# Fitting an antibody to a DUF3307 domain

A surface that mixes charged side chains with nonpolar patches posed a chemical problem: burying its nonpolar parts could pay, but polar groups stripped of water needed new partners. The surface here was a stretch of helices and loops on a DUF3307 domain-containing protein from Actinomycetes, and the binder was an antibody Fv. All structures and binding outcomes came from computation, not measurement.

Target: MVFEGFLAHLAGDFLIQSEWMASKKTQRWWPAIVHGLTYTLPFLFITQSPWALAVISGTHIVIDRYRLARYVVWLKNWIAPRGWNPPWAKCTATGYPPEKEPGFAIGLLIVADNTMHLVINSVALTCLV

Starting design: VH: EVQLVQSGAEVKKPGASVKVSCKASGYYYYDNLYHWVRQAPGQGLEWMGRIDFDFDTTNYAQKFQGRVTMTRDTSISTAYMELSRLRSDDTAVYYCARYYYFYWGQGTLVTVSS VL: QSVLTQPPSVSEAPRQRVTISCSGSSSYIEKYDIHWYQQLPGKAPKLLIYYNNKRPAGVSDRFSGSKSGTSASLAISGLQSEDEADYYCAALDYDRETAVFGGGTKLTVL

Folding the sequences together gives this model.
Amino acid sequence: MVFEGFLAHLAGDFLIQSEWMASKKTQRWWPAIVHGLTYTLPFLFITQSPWALAVISGTHIVIDRYRLARYVVWLKNWIAPRGWNPPWAKCTATGYPPEKEPGFAIGLLIVADNTMHLVINSVALTCLV
Amino acid sequence: EVQLVQSGAEVKKPGASVKVSCKASGYYYYDNLYHWVRQAPGQGLEWMGRIDFDFDTTNYAQKFQGRVTMTRDTSISTAYMELSRLRSDDTAVYYCARYYYFYWGQGTLVTVSS
Amino acid sequence: QSVLTQPPSVSEAPRQRVTISCSGSSSYIEKYDIHWYQQLPGKAPKLLIYYNNKRPAGVSDRFSGSKSGTSASLAISGLQSEDEADYYCAALDYDRETAVFGGGTKLTVL
């Protein structure tokens, strides 16, 4: 079930997601909703639980619309030693500070975003089915 | 990489208004702040203000407060800067910039002449 | 009236090294990250150096930045005619979401 959820996530984000969804989902609700609903279609092969599917789609919509992964990225540095925990004002783009190379920071943010979705989906598939 | 494409050059008379557009394309995970910076002929760069594209909040330089309005249209990924009550000393190239000023538009020449 | 002071012009022969300074109060220079921009004639500014000494992808390693005490510096080695441009330092105020630009330095390659 968890491995099938991983494949469904990859299909939803990397095979089904159009360029329109990817480029607009952080700015407008409609592309975010369309992406979240189409993202969830592969999960129908794993479960028909309305609760699991609602959590998978709903969290994906909200996380993508508001780019919530950047807050998690920033917050994980909260426990870092002084000088390594920059203020949010420096980190609003990716959660990483601006001294980190932009392409690398964006790449790490994408990994963090995917990790958040995978964790949420795994909990939904194991606890709400 | 972000590409920022601005509207074309404009010629205005004193007292008029100008509205410059800045359309973003490319990566969608960059920051949500659009900065506007101008450069009078033969002079340096002058920060005018910024708009937060997600929350539609603005912060204007004191010099332009009351004359500048920054807006956005999320459906076409476009920011706008409108400067009113134009004077001859507002003749400049107007730039938009994003991601901590990493990425700049090509600039829009606004000429104010009587 | 600029918080950041740059020399109005510098010149140097091809293949040589030139340094452009950016000065301000010690508390200001120490507090803020300094970025450097190249502006070719008729073109938009292009980022050369961010966070005092880092180069973005695609910027030649001939460009380097440093910050010390009351000043920041941009160094350009192996000067080429294509380097003839205006160069600006900037201090970014992340809390206010603003930037302060230096007055600019015109580089002439002799």

Numbering ran sequentially along each chain, and residues without a VH or VL label belong to the target. Each step edited the reference, the best design up to then.

## CDR-H1 and the loop from K90 to P102

Step 1 changed Y to N at position 30 and N to E at position 32 of VH, likely making a poorer binder than the reference. VH Y30 had lain against I106 and hydrogen-bonded to R67 through its backbone, while VH N32 only grazed R67. The variant could not be placed reliably, and neither edit could be singled out.

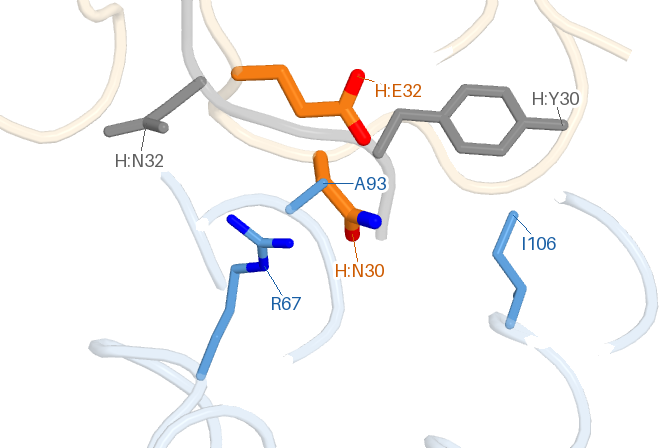
VH Y30N and N32E overlaid on the reference pose near R67, A93 and I106, with old side chains gray, new ones orange and target residues blue. Dashes in these pictures mark polar contacts in a single prediction; the text counts only contacts that most of the models share.

In step 2, D to E at position 33 and Y to K at position 50 of VL brought a predicted loss of affinity. VL D33 had formed a salt bridge with K90, and VL Y50 had rested on P98 and E99. No dependable pose emerged. The longer acid may have misaligned the bridge, or lysine may have replaced the ring poorly.

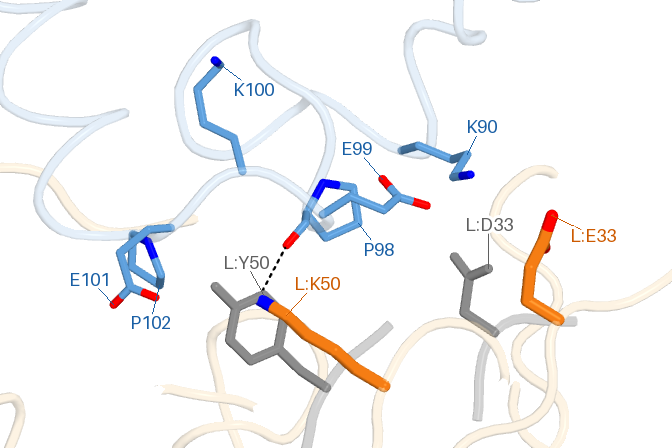
VL Y50K and D33E, with K90 and P98 through P102.

With Y to E at position 50 and Y to A at position 94 of VL, step 3 was expected to bind less avidly. These edits removed the rings covering P98, E99, A89 and K90, and the binder's placement became uncertain. Both charges tried at VL position 50 had now accompanied losses, hinting that aromatic packing mattered there, although neither was tested alone.

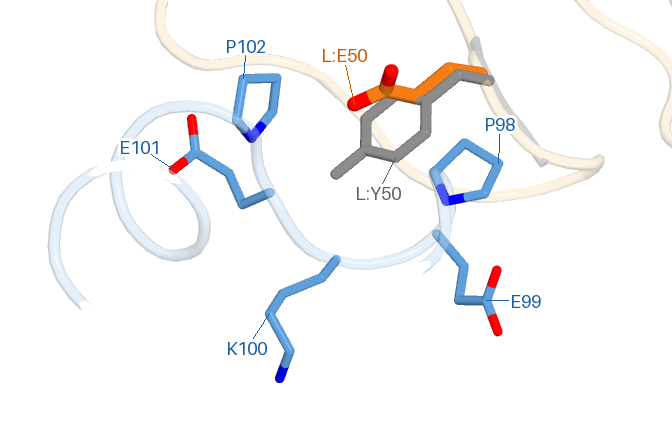
VL Y50E overlaid on the reference pose, beside P98 through P102.

Step 4, D to T at position 33 and Y to N at position 51 of VL, probably gave a poorer binder. Threonine lacked the charge that paired with K90, and asparagine offered less surface than the ring that had leaned on E99. Either could have mattered, and the model settled on no clear pose.

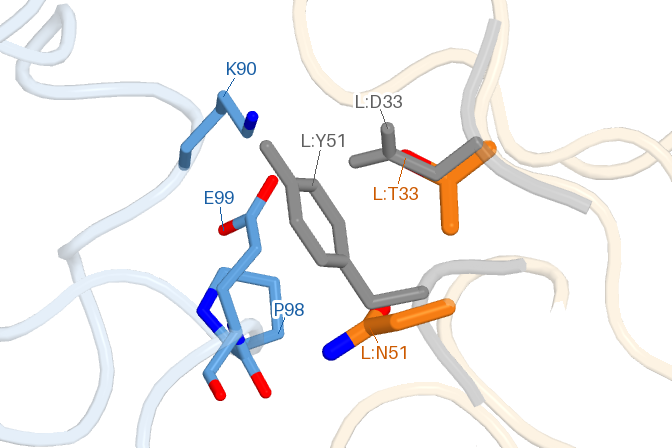
VL Y51N and D33T, with K90, P98 and E99.

Step 5 combined Y to M at position 99 of VH with K to H at position 54 of VL, and predicted affinity fell. VH Y99 had covered A93 and P102, while VL K54 lay against E99. A flat ring and a positive charge near an acid were given up together, and no trustworthy pose showed which counted.

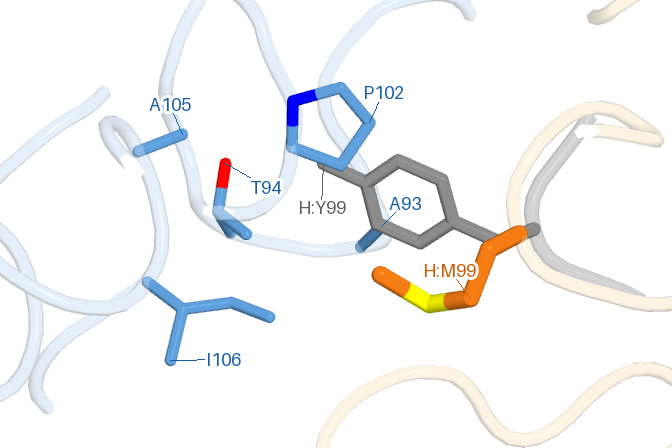
VH Y99M, with A93, T94, P102, A105 and I106.

## Around T26 and R65, and the K90 patch

With D to S at position 54 of VH, step 6 was predicted to bind more avidly and became the reference. The aspartate had only brushed T26, R65, R67 and R70. Serine hydrogen-bonded to the backbone of T26, and its own backbone bonded to R65. Despite the nearby arginines, a small hydroxyl apparently fitted better than an unpaired acid.

Elsewhere, VH N32 gained a bond to Q27, VH F55 met Y66, and VH T74 met Q27. In exchange, VH S75 left R28, VH S77 released Q27, and VH Y100 lost its bond to the K90 backbone.

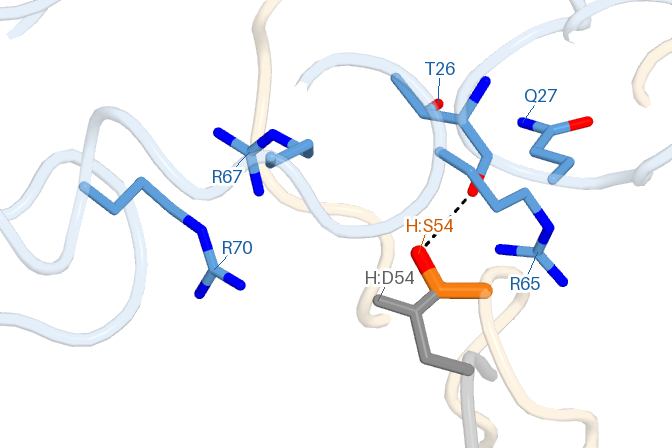
VH D54S, with T26, Q27, R65, R67 and R70.

Step 7 changed Y to M at position 28 of VH and Y to W at position 94 of VL, likely making a far poorer binder. VH Y28 had touched A22 and S23, and VL Y94 had covered A89 and K90. The variant's pose was unresolved. Tryptophan may have been too bulky, but the methionine could also have been responsible.

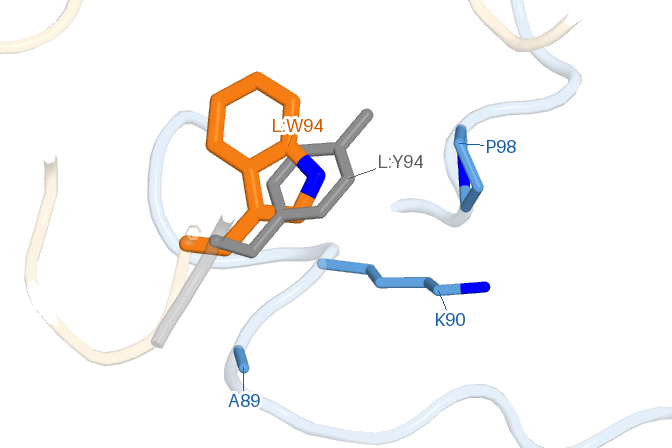
VL Y94W, with A89, K90 and P98.

In step 8, Y to A at position 94 of VL, now alone, caused a large predicted loss of affinity. A methyl group presumably could not replace the ring against A89 and K90, and no convincing pose remained. This suggested that the same edit had contributed to the loss in step 3.

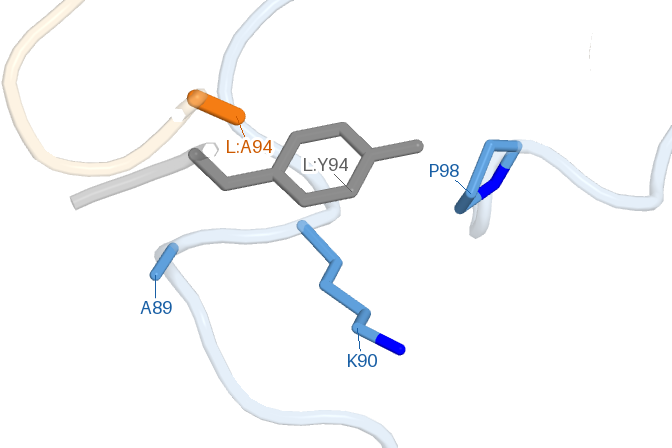
VL Y94A, with A89, K90 and P98.

With N to K at position 32 of VH, step 9 was expected to bind much less avidly. The short amide had hydrogen-bonded to T26 and Q27. Lysine left the pose in doubt, perhaps because it was too long for those partners and brought positive charge near R67 and R70.

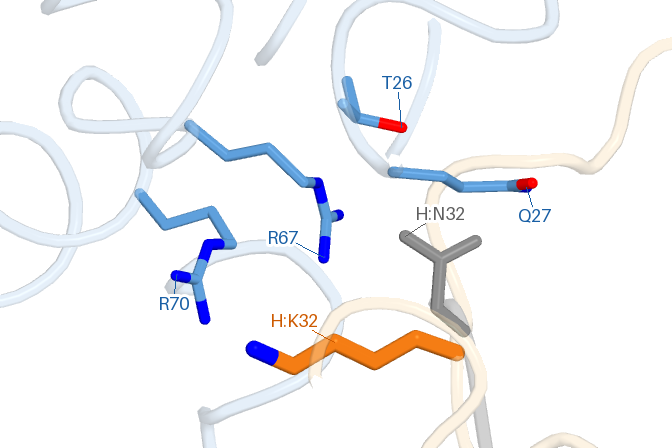
VH N32K, with T26, Q27, R67 and R70.

## The I106 helix and the interface margins

Step 10 changed Y to G at position 30 and Y to F at position 34 of VH, likely giving a better binder, and both edits were carried forward. Glycine gave up the ring's contact with I106 but restored a backbone hydrogen bond to R67, absent from the preceding reference. VH Y28 also left A22. Neither residue at VH position 34 touched the target steadily. Glycine's flexibility may have helped, but the edits were never separated.

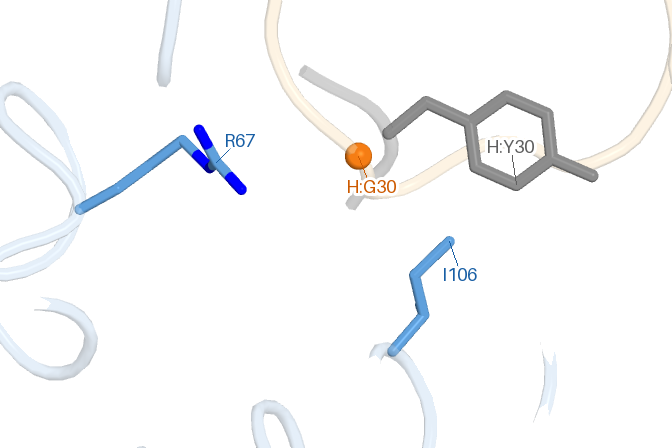
VH Y30G, with R67 and I106.

In step 11, Y to P at position 29 of VH lowered predicted affinity. Proline kept the backbone bond to R67 and touched I106, but lost the tyrosine's contacts with T26, L109 and I110. The small ring probably buried too little of this largely nonpolar patch.

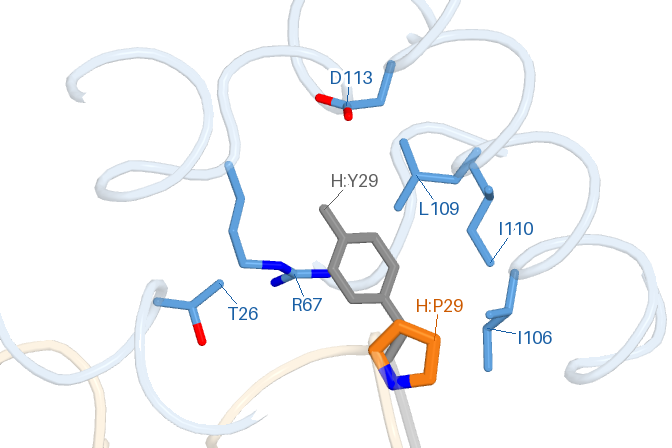
VH Y29P, with T26, R67, I106, L109, I110 and D113.

With Y to S at position 99 of VH, step 12 was modelled to bind far less avidly. Tyrosine had spanned A93, T94, P102 and I106, whereas serine held no lasting contact. Neighboring VH Y100 also lost its packing and hydrogen bond at A93, suggesting that the ring supported the fit of CDR-H3 more widely.

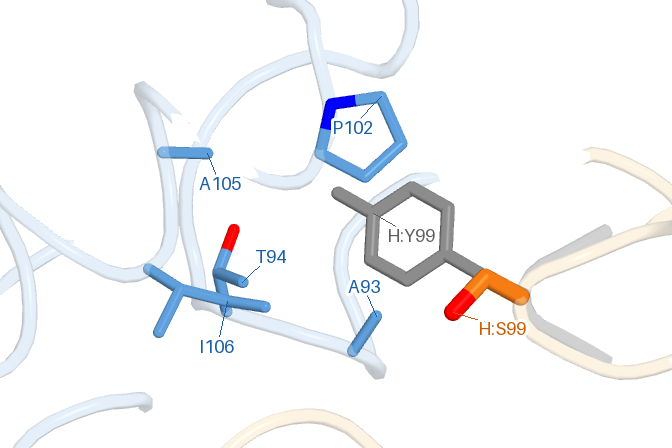
VH Y99S, with A93, T94, P102, A105 and I106.

Step 13, Y to F at position 28 and F to L at position 55 of VH, likely produced a better binder and became the reference. Phenylalanine reached I106, where the tyrosine had lacked a steady partner, and leucine kept the contact with Y66. VH Y27 met S23, and new hydrogen bonds joined VH S54 to R65 and VL Y51 to E99. Meanwhile VH N32 released T26, VH Y99 left T94, and VH Y100 lost its bond to T92. Added nonpolar burial was a plausible cause, though neither edit could take sole credit.

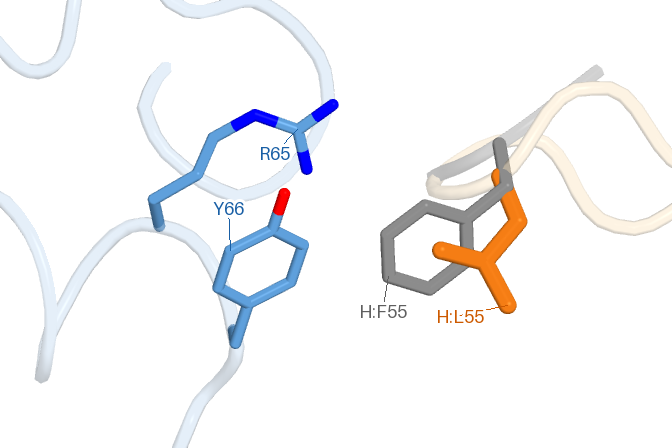
VH F55L, with R65 and Y66.

In step 14, E to Q at position 97 of VL left predicted affinity about level, and the reference was retained. Neither side chain engaged the target consistently, so this charge seemed to matter little.

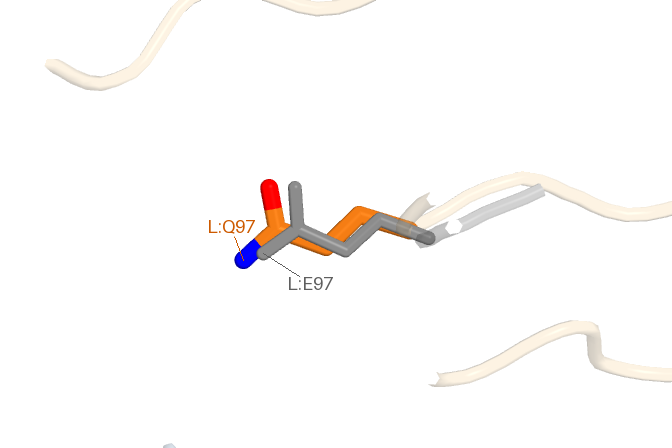
VL E97Q, with no target residue close enough to draw.

## The whole interface

The best design came from step 13 and carried VH F28, G30, F34, S54 and L55. It was predicted to bind far better than the start, with moderate confidence in its interface.

Final design: VH: EVQLVQSGAEVKKPGASVKVSCKASGYFYGDNLFHWVRQAPGQGLEWMGRIDFSLDTTNYAQKFQGRVTMTRDTSISTAYMELSRLRSDDTAVYYCARYYYFYWGQGTLVTVSS VL: QSVLTQPPSVSEAPRQRVTISCSGSSSYIEKYDIHWYQQLPGKAPKLLIYYNNKRPAGVSDRFSGSKSGTSASLAISGLQSEDEADYYCAALDYDRETAVFGGGTKLTVL

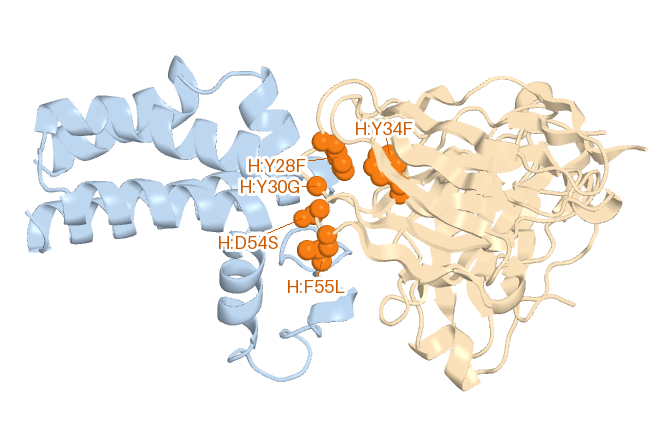
The final complex, with the target pale blue, the binder pale orange and side chains changed from the start as orange spheres.

The predictions favored broad aromatic side chains at three places: VH Y29 on L109 and I110, VH Y99 on A93 and P102, and VL Y94 on A89 and K90. Near T26, Q27 and R65 they favored short, neutral hydrogen-bonding groups, VH N32 and S54. Paired edits gave weaker support for VH G30 beside R67, nonpolar VH F28 and L55 against I106 and Y66, the VL D33 salt bridge to K90, and VL Y50 and Y51 around P98 and E99. The modelled outcomes argued against shrinking the three main rings, or placing lysine at VH position 32 or aspartate at VH position 54.